The target was an acetyltransferase of the GNAT family from Bacillales, with this sequence (possibly one domain of the protein): MIKTYEAKYKQEIVDLVLYVQNSEFHLNIGIEEQSDILDIPTYYLADGGNFWVALNEAGNVIGTIGLQQLTEELYILKKFFIYSDYRGKAFSLELFNELIIYAKKQGIKTVILDTPSIATRSHRFYEKNGFKGISKQDLPVHYDYPDRDSLLYRLNL

The starting design was a minibinder of 87 residues: GLSDAYEEARDFIRKNPNPIDFSDKLYDIHDEYEDTPYAAPLFKLADRAELAAFAVEADPDITDVEEKEKAVAEKYLEIIDEMEAAQ

Structure prediction before any mutation:
């Protein structure tokens, strides 16, 4: 089940993001580098963005995806994570489709993202879903991201 | 079948000293069987092996590049053997 963010999910979202990044992928990304998940209303919901969770049958958060506004027409897909036991099921595509449906309804023209160069499953998922690799010089705005050796992708809607 | 897929994965790993392509190869093998009952176990293989390789890459006790590459390859082969045995 995919739902929009509610404050009751906050701790489960933080736990999931840090666990997937650090315990599963060993990226060593501290909470201080991603304070946006400590204040999802401000960083995702206050503007044209949004944030979603996937819930298992017990109602526990098992996946996340966020859409953050960078400019009026340019948005970034962030925090797309799913616990390993739930990968290879429909949850990834369901989360992604909710974000895309929302983006199209809002008239959003461009979604970008960054992903670690070593995250093969992520590259393959994005490319299968219409994202194209781009360089930093292709970005119309300055965008800081905390990643090490990240690849950039763009989807035009 | 599934046995053929596991052997294809092993052959690729044994023949290639650079582990950077291992994960992509396992997902390519999964994609070959995408519309079959073998898709689920092959996805699990690729995902599990990639995560296990990240743990090897993060090991601070392995500092030599060639030693780390060998450890990654050994981990992939170990995961393939475990998945095949669990069948």
């Amino acid at each position: 089940m995919i739902k929009t963010y509610e404050a009751k999910y906050k701790q489960e979202i933080v736990d999931l993001v840090l666990y997937v990044q650090n315990s599963e992928f060993h990226l060593n990304i501290g909470i201080e580098e991603q304070s946006d998940i400590l204040d999802i209303p401000t960083y995702y919901l206050a503007d044209g963005g949004n944030f979603w969770v996937a819930l298992n049958e017990a109602g526990n958060v098992i996946g996340t995806i966020g859409l953050q506004q960078l400019t009026e027409e340019l948005y970034i897909l962030k925090k797309f994570f799913i616990y390993s036991d739930y990968r290879g099921k429909a949850f990834s595509l369901e989360l992604f489709n909710e974000l895309i449906i929302y983006a199209k309804k809002q008239g959003i023209k461009t979604v970008i993202l960054d992903t670690p160069s070593i995250a093969t499953r992520s590259h393959r998922f994005y490319e299968k879903n219409g994202f194209k690799g781009i360089s930093k010089q292709d970005l119309p705005v300055h965008y800081d991201y905390p990643d090490r050796d990240s690849l950039l992708y763009r989807l035009n809607l | 079948g599934l046995s053929d897929a596991y052997e294809e994965a092993r052959d690729f790993i044994r023949k290639n000293p650079n582990p950077i392509d291992f994960s992509d190869k396992l997902y390519d093998i999964h994609d070959e069987y995408e519309d079959t009952p073998y898709a689920a176990p092959l996805f699990k293989l690729a995902d599990r092996a990639e995560l296990a390789a990240f743990a090897v890459e993060a090991d601070p006790d392995i500092t030599d590049v060639e030693e780390k590459e060998k450890a990654v390859a050994e981990k992939y082969l170990e995961i393939i053997d475990e998945m095949e045995a669990a069948q």

The site had two chemically different sides. On one, the binder's second helix and part of its third met target Thr120 and a positively charged group formed by Arg87, Arg121, Arg124 and Lys128. On the other, the third helix continued across target Glu24, Phe25, His26 and Ile118, a surface offering more hydrophobic contact. All structures and binding effects described here were predicted by a model, and experiments might show something different.

The first candidate carried D47T, in the third helix, where binder Asp47 had formed a salt bridge with target Arg87. Computed binding went down, and the start remained the working design. The variant could not be placed reliably on the target, so its contacts were unknown. Threonine is uncharged, which made the loss of attraction to Arg87 a plausible cause.

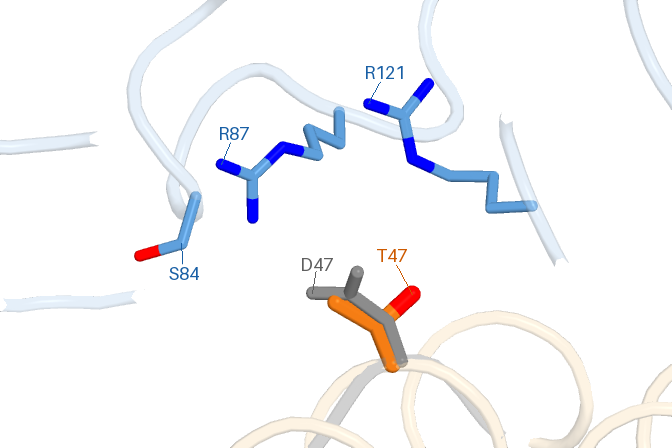
D47T is overlaid on the earlier pose beside target Ser84, Arg87 and Arg121, with the old side chain gray, the new one orange and target residues blue. Throughout, dashed lines are the polar contacts of just the one model drawn; the text counts only contacts that most of the models share.

In the second helix, D24N replaced an aspartate that lay against target Thr120 and paired with Arg124. The substitution was predicted to strengthen binding and was carried forward. Asn24 still touched Thr120 and now met Arg124 through a hydrogen bond. Binder Asp28 and Asp31 already engaged that arginine, so a neutral amide may have eased the crowding of negative charge while preserving a polar link.

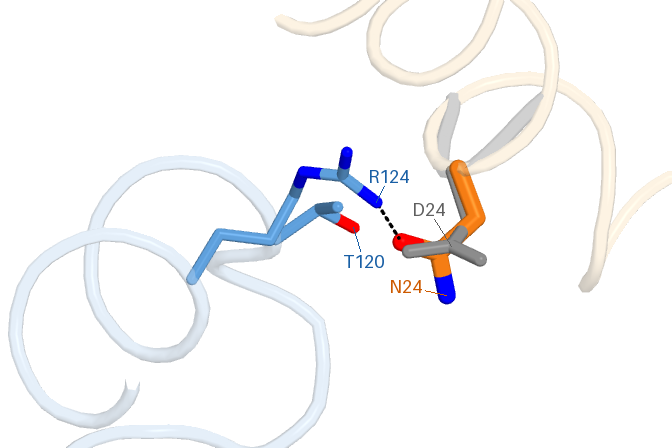
D24N is shown with target Thr120 and Arg124.

E50S changed binder Glu50, a third-helix residue that rested on target Thr120 and hydrogen-bonded to it, backbone included. This candidate was predicted to bind far worse and was dropped. No dependable model of the complex emerged. Serine was probably too short to reach the target backbone, and it lacked the carboxylate that suits backbone NH groups.

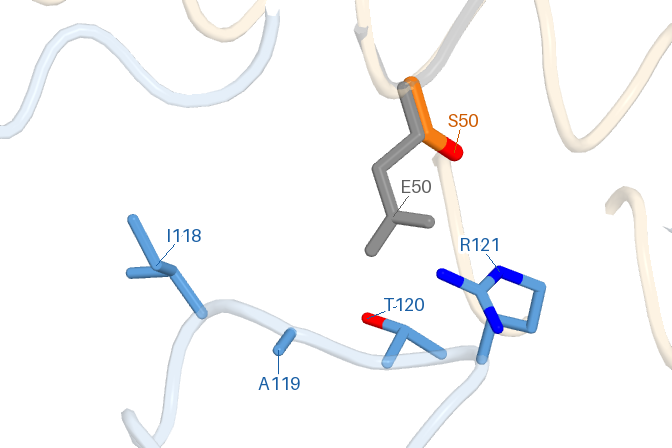
E50S is overlaid on the earlier pose near target Ile118, Ala119, Thr120 and Arg121.

One turn along the same helix, F54M exchanged a phenylalanine that sat against target Phe25 and Ile118. Computed binding was essentially unchanged, and Phe54 stayed. Methionine reached the same two residues, suggesting that a sizeable hydrophobic side chain could serve this patch with or without an aromatic ring.

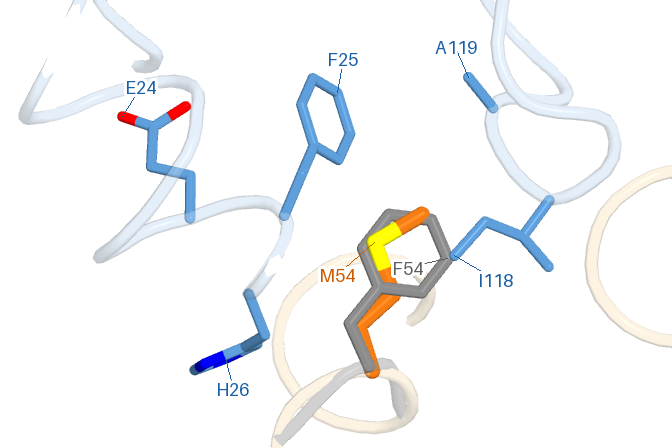
F54M appears among target Glu24, Phe25, His26, Ile118 and Ala119.

D64T altered a binder loop, where Asp64 had no lasting contact with the target. Computed binding went up sharply, and the candidate became the working design. Thr64 made no lasting contact either, but the interface shifted elsewhere. Binder Asp47 gained a hydrogen bond to target Ser84, and binder Phe54 extended its packing to target Leu27 and Pro116. Meanwhile the binder lost a salt bridge from Asp47 to target Arg121, a hydrogen bond from Glu50 to target Thr120, and the contact of Ala58 with target His26. The loop may have influenced how the third helix was seated, though the contacts offered no direct explanation for so large a gain.

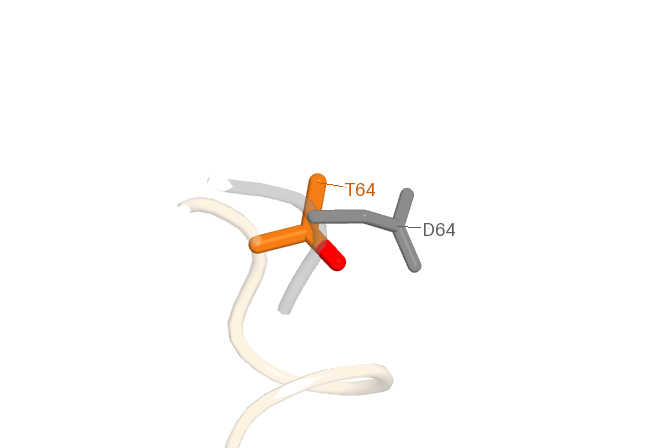
D64T is shown with the old binder overlaid on the new pose and no target residue near enough to draw.

The next candidate combined N18D and A53L. Binder Asn18 lay in a loop without a persistent target partner, while Ala53, in the third helix, only grazed target Ile118. Together the substitutions were predicted to strengthen binding, and both were kept. Leu53 settled against Ile118, Asp18 remained without a partner, and binder Lys44 gained a salt bridge to target Asp85. Fuller hydrophobic contact was a reasonable explanation, but neither substitution was tested alone, so the credit could not be assigned.

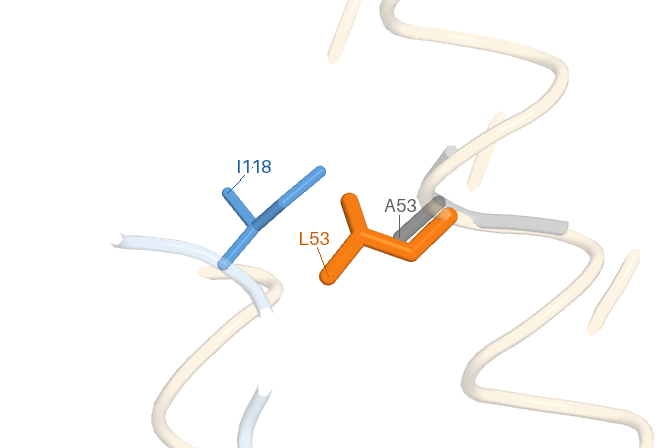
A53L is shown next to target Ile118.

F22Q replaced a second-helix phenylalanine that did not consistently touch the target. The candidate was predicted to bind better and took over as the working design. Gln22 likewise found no regular partner, so the contacts did not account for the result. An effect on the binder's own fold or surface was possible.

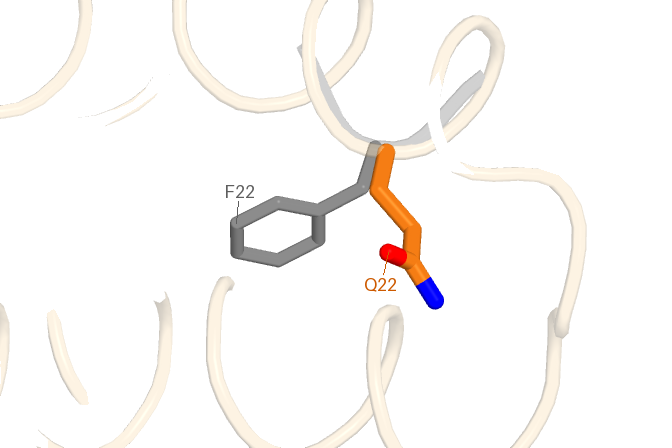
F22Q is shown with no target residue within drawing range.

F43D put an acid in place of binder Phe43, whose ring extended from the third helix onto target Arg87, Gly88 and Arg121. Predicted binding held about level, and the working design kept Phe43. Asp43 gave up the packing but formed a salt bridge with Arg121, as did binder Asp47. Arginine offers both a surface to lie against and a charge to pair with, and here one interaction seemed to compensate for the other.

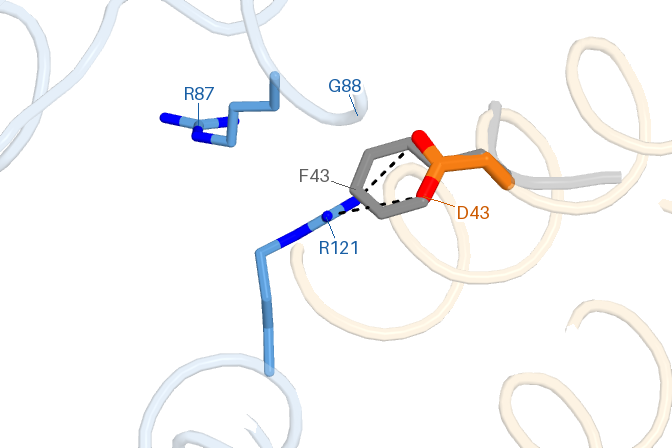
F43D appears with target Arg87, Gly88 and Arg121.

Binder Leu51, in the third helix, lay against target Glu24 and Phe25 before the substitution L51Q. Computed binding hardly moved, and the change was not adopted. Gln51 preserved both contacts and added a hydrogen bond to target Ser84, while binder Ala55 came against target His26. The new bond may only have repaid the cost of taking a polar amide out of water.

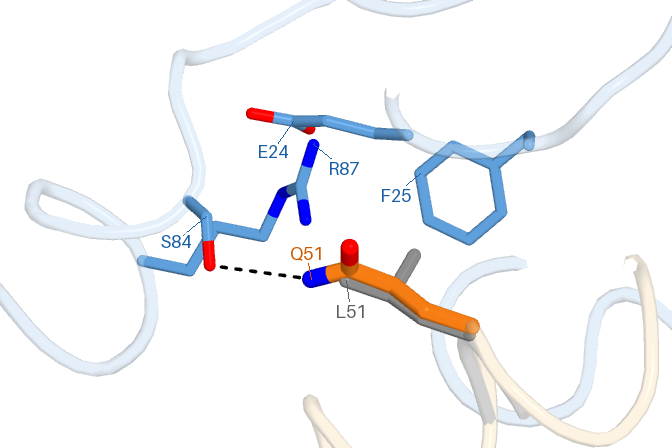
L51Q is shown with target Glu24, Phe25, Ser84 and Arg87.

Farther along that helix, E57M replaced a glutamate that leaned on target Ile118. This candidate was predicted to bind about as well as the working design, which retained Glu57. Met57 also touched Ile118. Elsewhere, binder Ala55 picked up target His26, and binder Asn24 lost a backbone hydrogen bond with target Arg124. The carbon portion of glutamate may already have supplied what packing was useful here.

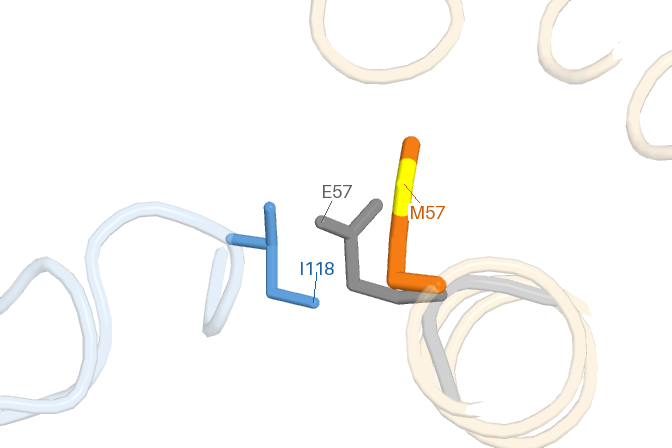
E57M is shown beside target Ile118.

D31L placed a leucine in the second helix, where binder Asp31 had been salt-bridged to target Arg124. The substitution was predicted to weaken binding greatly and was discarded. Leu31 made only glancing contact with the arginine. Binder Tyr27 also lost contact with target Thr120, and binder Lys44 parted from target Asp85. New salt bridges from binder Asp47 and Glu50 to target Arg121, and packing of Glu50 against target Phe25, did not make up the difference. The charge pair at position 31 probably helped hold the helix in place.

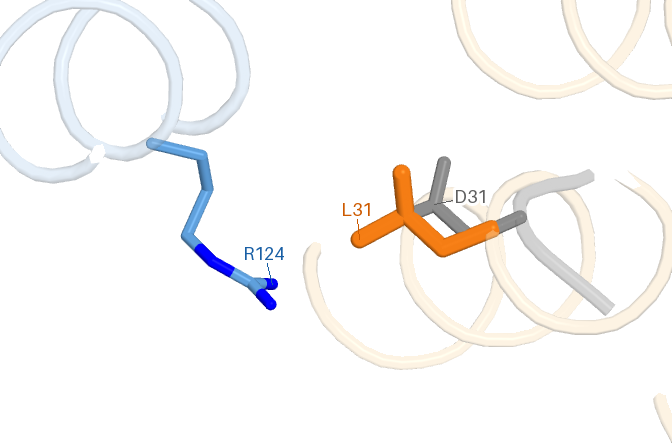
D31L appears with target Arg124.

E50Y returned to binder Glu50, which by then lay against target Ala119 and Thr120 and hydrogen-bonded to the backbone of Thr120 and Arg121. Computed binding went down, so the glutamate remained. Tyr50 spread over target Phe25, Ala119, Thr120 and Arg121 without making the backbone bonds. Target Thr120 gained contact with binder Ile20 but lost binder Tyr27, and the bridge from binder Lys44 to target Asp85 disappeared. Taken with the serine result, this suggested that the position needed glutamate's combination of reach and hydrogen bonding, which bulk could not replace.

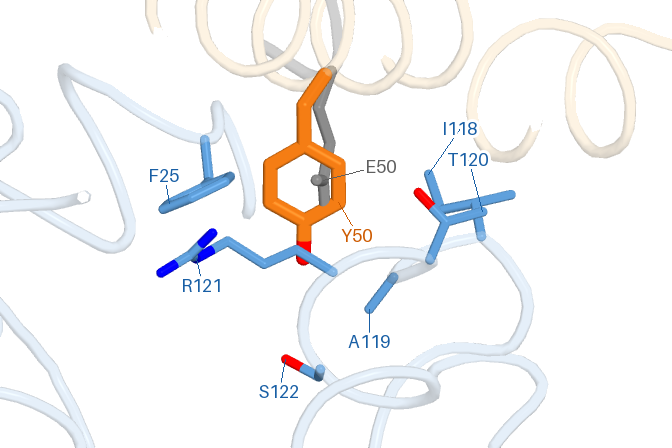
E50Y is shown among target Phe25, Ile118, Ala119, Thr120, Arg121 and Ser122.

I20L moved the branch point of a second-helix side chain that touched target Ile118. There was no appreciable change in predicted binding, and Ile20 was retained. Leucine met the same target residue, so this contact appeared to tolerate either aliphatic shape.

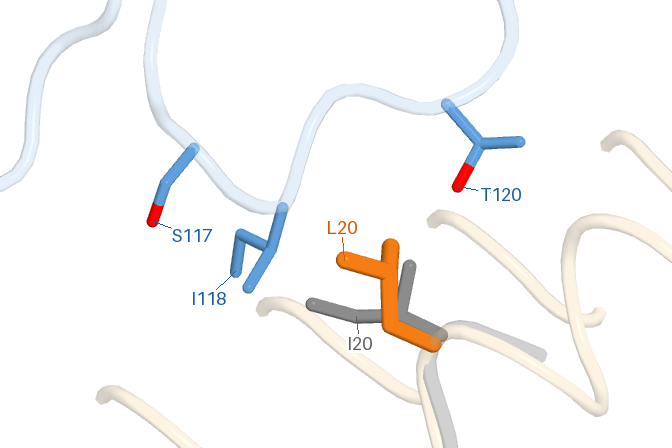
I20L appears near target Ser117, Ile118 and Thr120.

Y27E exchanged the second-helix tyrosine that stretched across target Thr120, Arg121 and Arg124. Computed binding went down steeply, and the candidate was set aside. Glu27 still touched both arginines and formed a salt bridge with Arg121, but no longer reached Thr120. The binder also lost hydrogen bonds from Ser23 to target Thr120 and from Asn24 to target Arg124, along with the Lys44 bridge to target Asp85. In return, binder Ile20 met Thr120, and binder Asp47 packed and paired with Arg121. The broad ring probably supported the surrounding polar contacts in a way that a complementary charge could not.

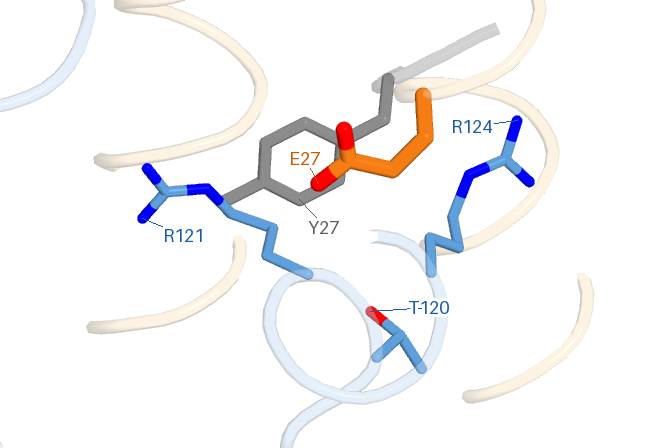
Y27E is shown with target Thr120, Arg121 and Arg124.

F43Q revisited binder Phe43, still lying against target Arg87, Gly88 and Arg121. The candidate was predicted to bind worse and was not kept. Gln43 only brushed Arg121. Binder Asp47 packed and paired with that arginine while losing target Ser84 and Arg87, and binder Lys44 lost target Asp85. Unlike aspartate at this position, glutamine apparently surrendered the ring's packing with no charge to offer in exchange.

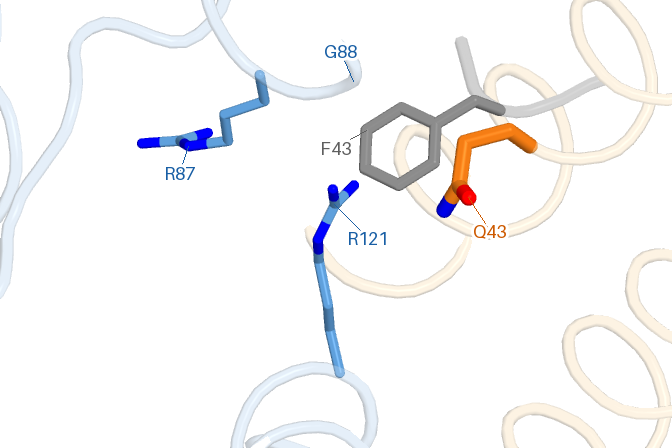
F43Q appears beside target Arg87, Gly88 and Arg121.

The best design overall was the candidate produced by F22Q, which carried N18D, F22Q, D24N, A53L and D64T. It was predicted to bind far better than the start, and its interface was modelled with confidence. Its sequence was: GLSDAYEEARDFIRKNPDPIDQSNKLYDIHDEYEDTPYAAPLFKLADRAELALFAVEADPDITTVEEKEKAVAEKYLEIIDEMEAAQ

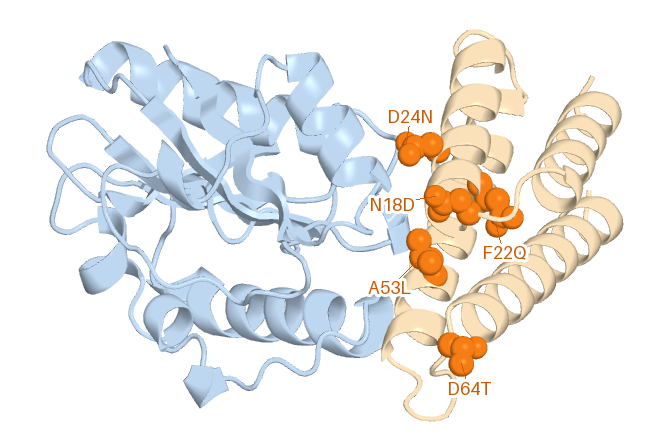
The whole final complex is shown with the target pale blue, the binder pale orange and the side chains that differ from the start as orange spheres.

On the charged side of this target, the predictions favored well-placed acids around an aromatic ring. Binder Glu50 held the backbone of target Thr120 and Arg121, binder Asp31 paired with target Arg124, and binder Asp47 engaged target Ser84 and Arg87, while binder Tyr27 covered Thr120, Arg121 and Arg124. Every replacement tried at these four binder positions lowered computed binding, most severely E50S, D31L and Y27E. More negative charge was not always preferred, since neutral asparagine outperformed aspartate at binder position 24. Position 43 accepted phenylalanine or aspartate, but glutamine was disfavored.

Around target Phe25 and Ile118, the predictions favored side chains long enough to pack, with latitude over their identity. The binder fared similarly with isoleucine or leucine at 20, leucine or glutamine at 51, phenylalanine or methionine at 54, and glutamate or methionine at 57. Its Leu53 was supported only in combination with Asp18. Away from direct contact, the predictions also favored keeping binder Gln22 and especially Thr64, although the reasons remained uncertain.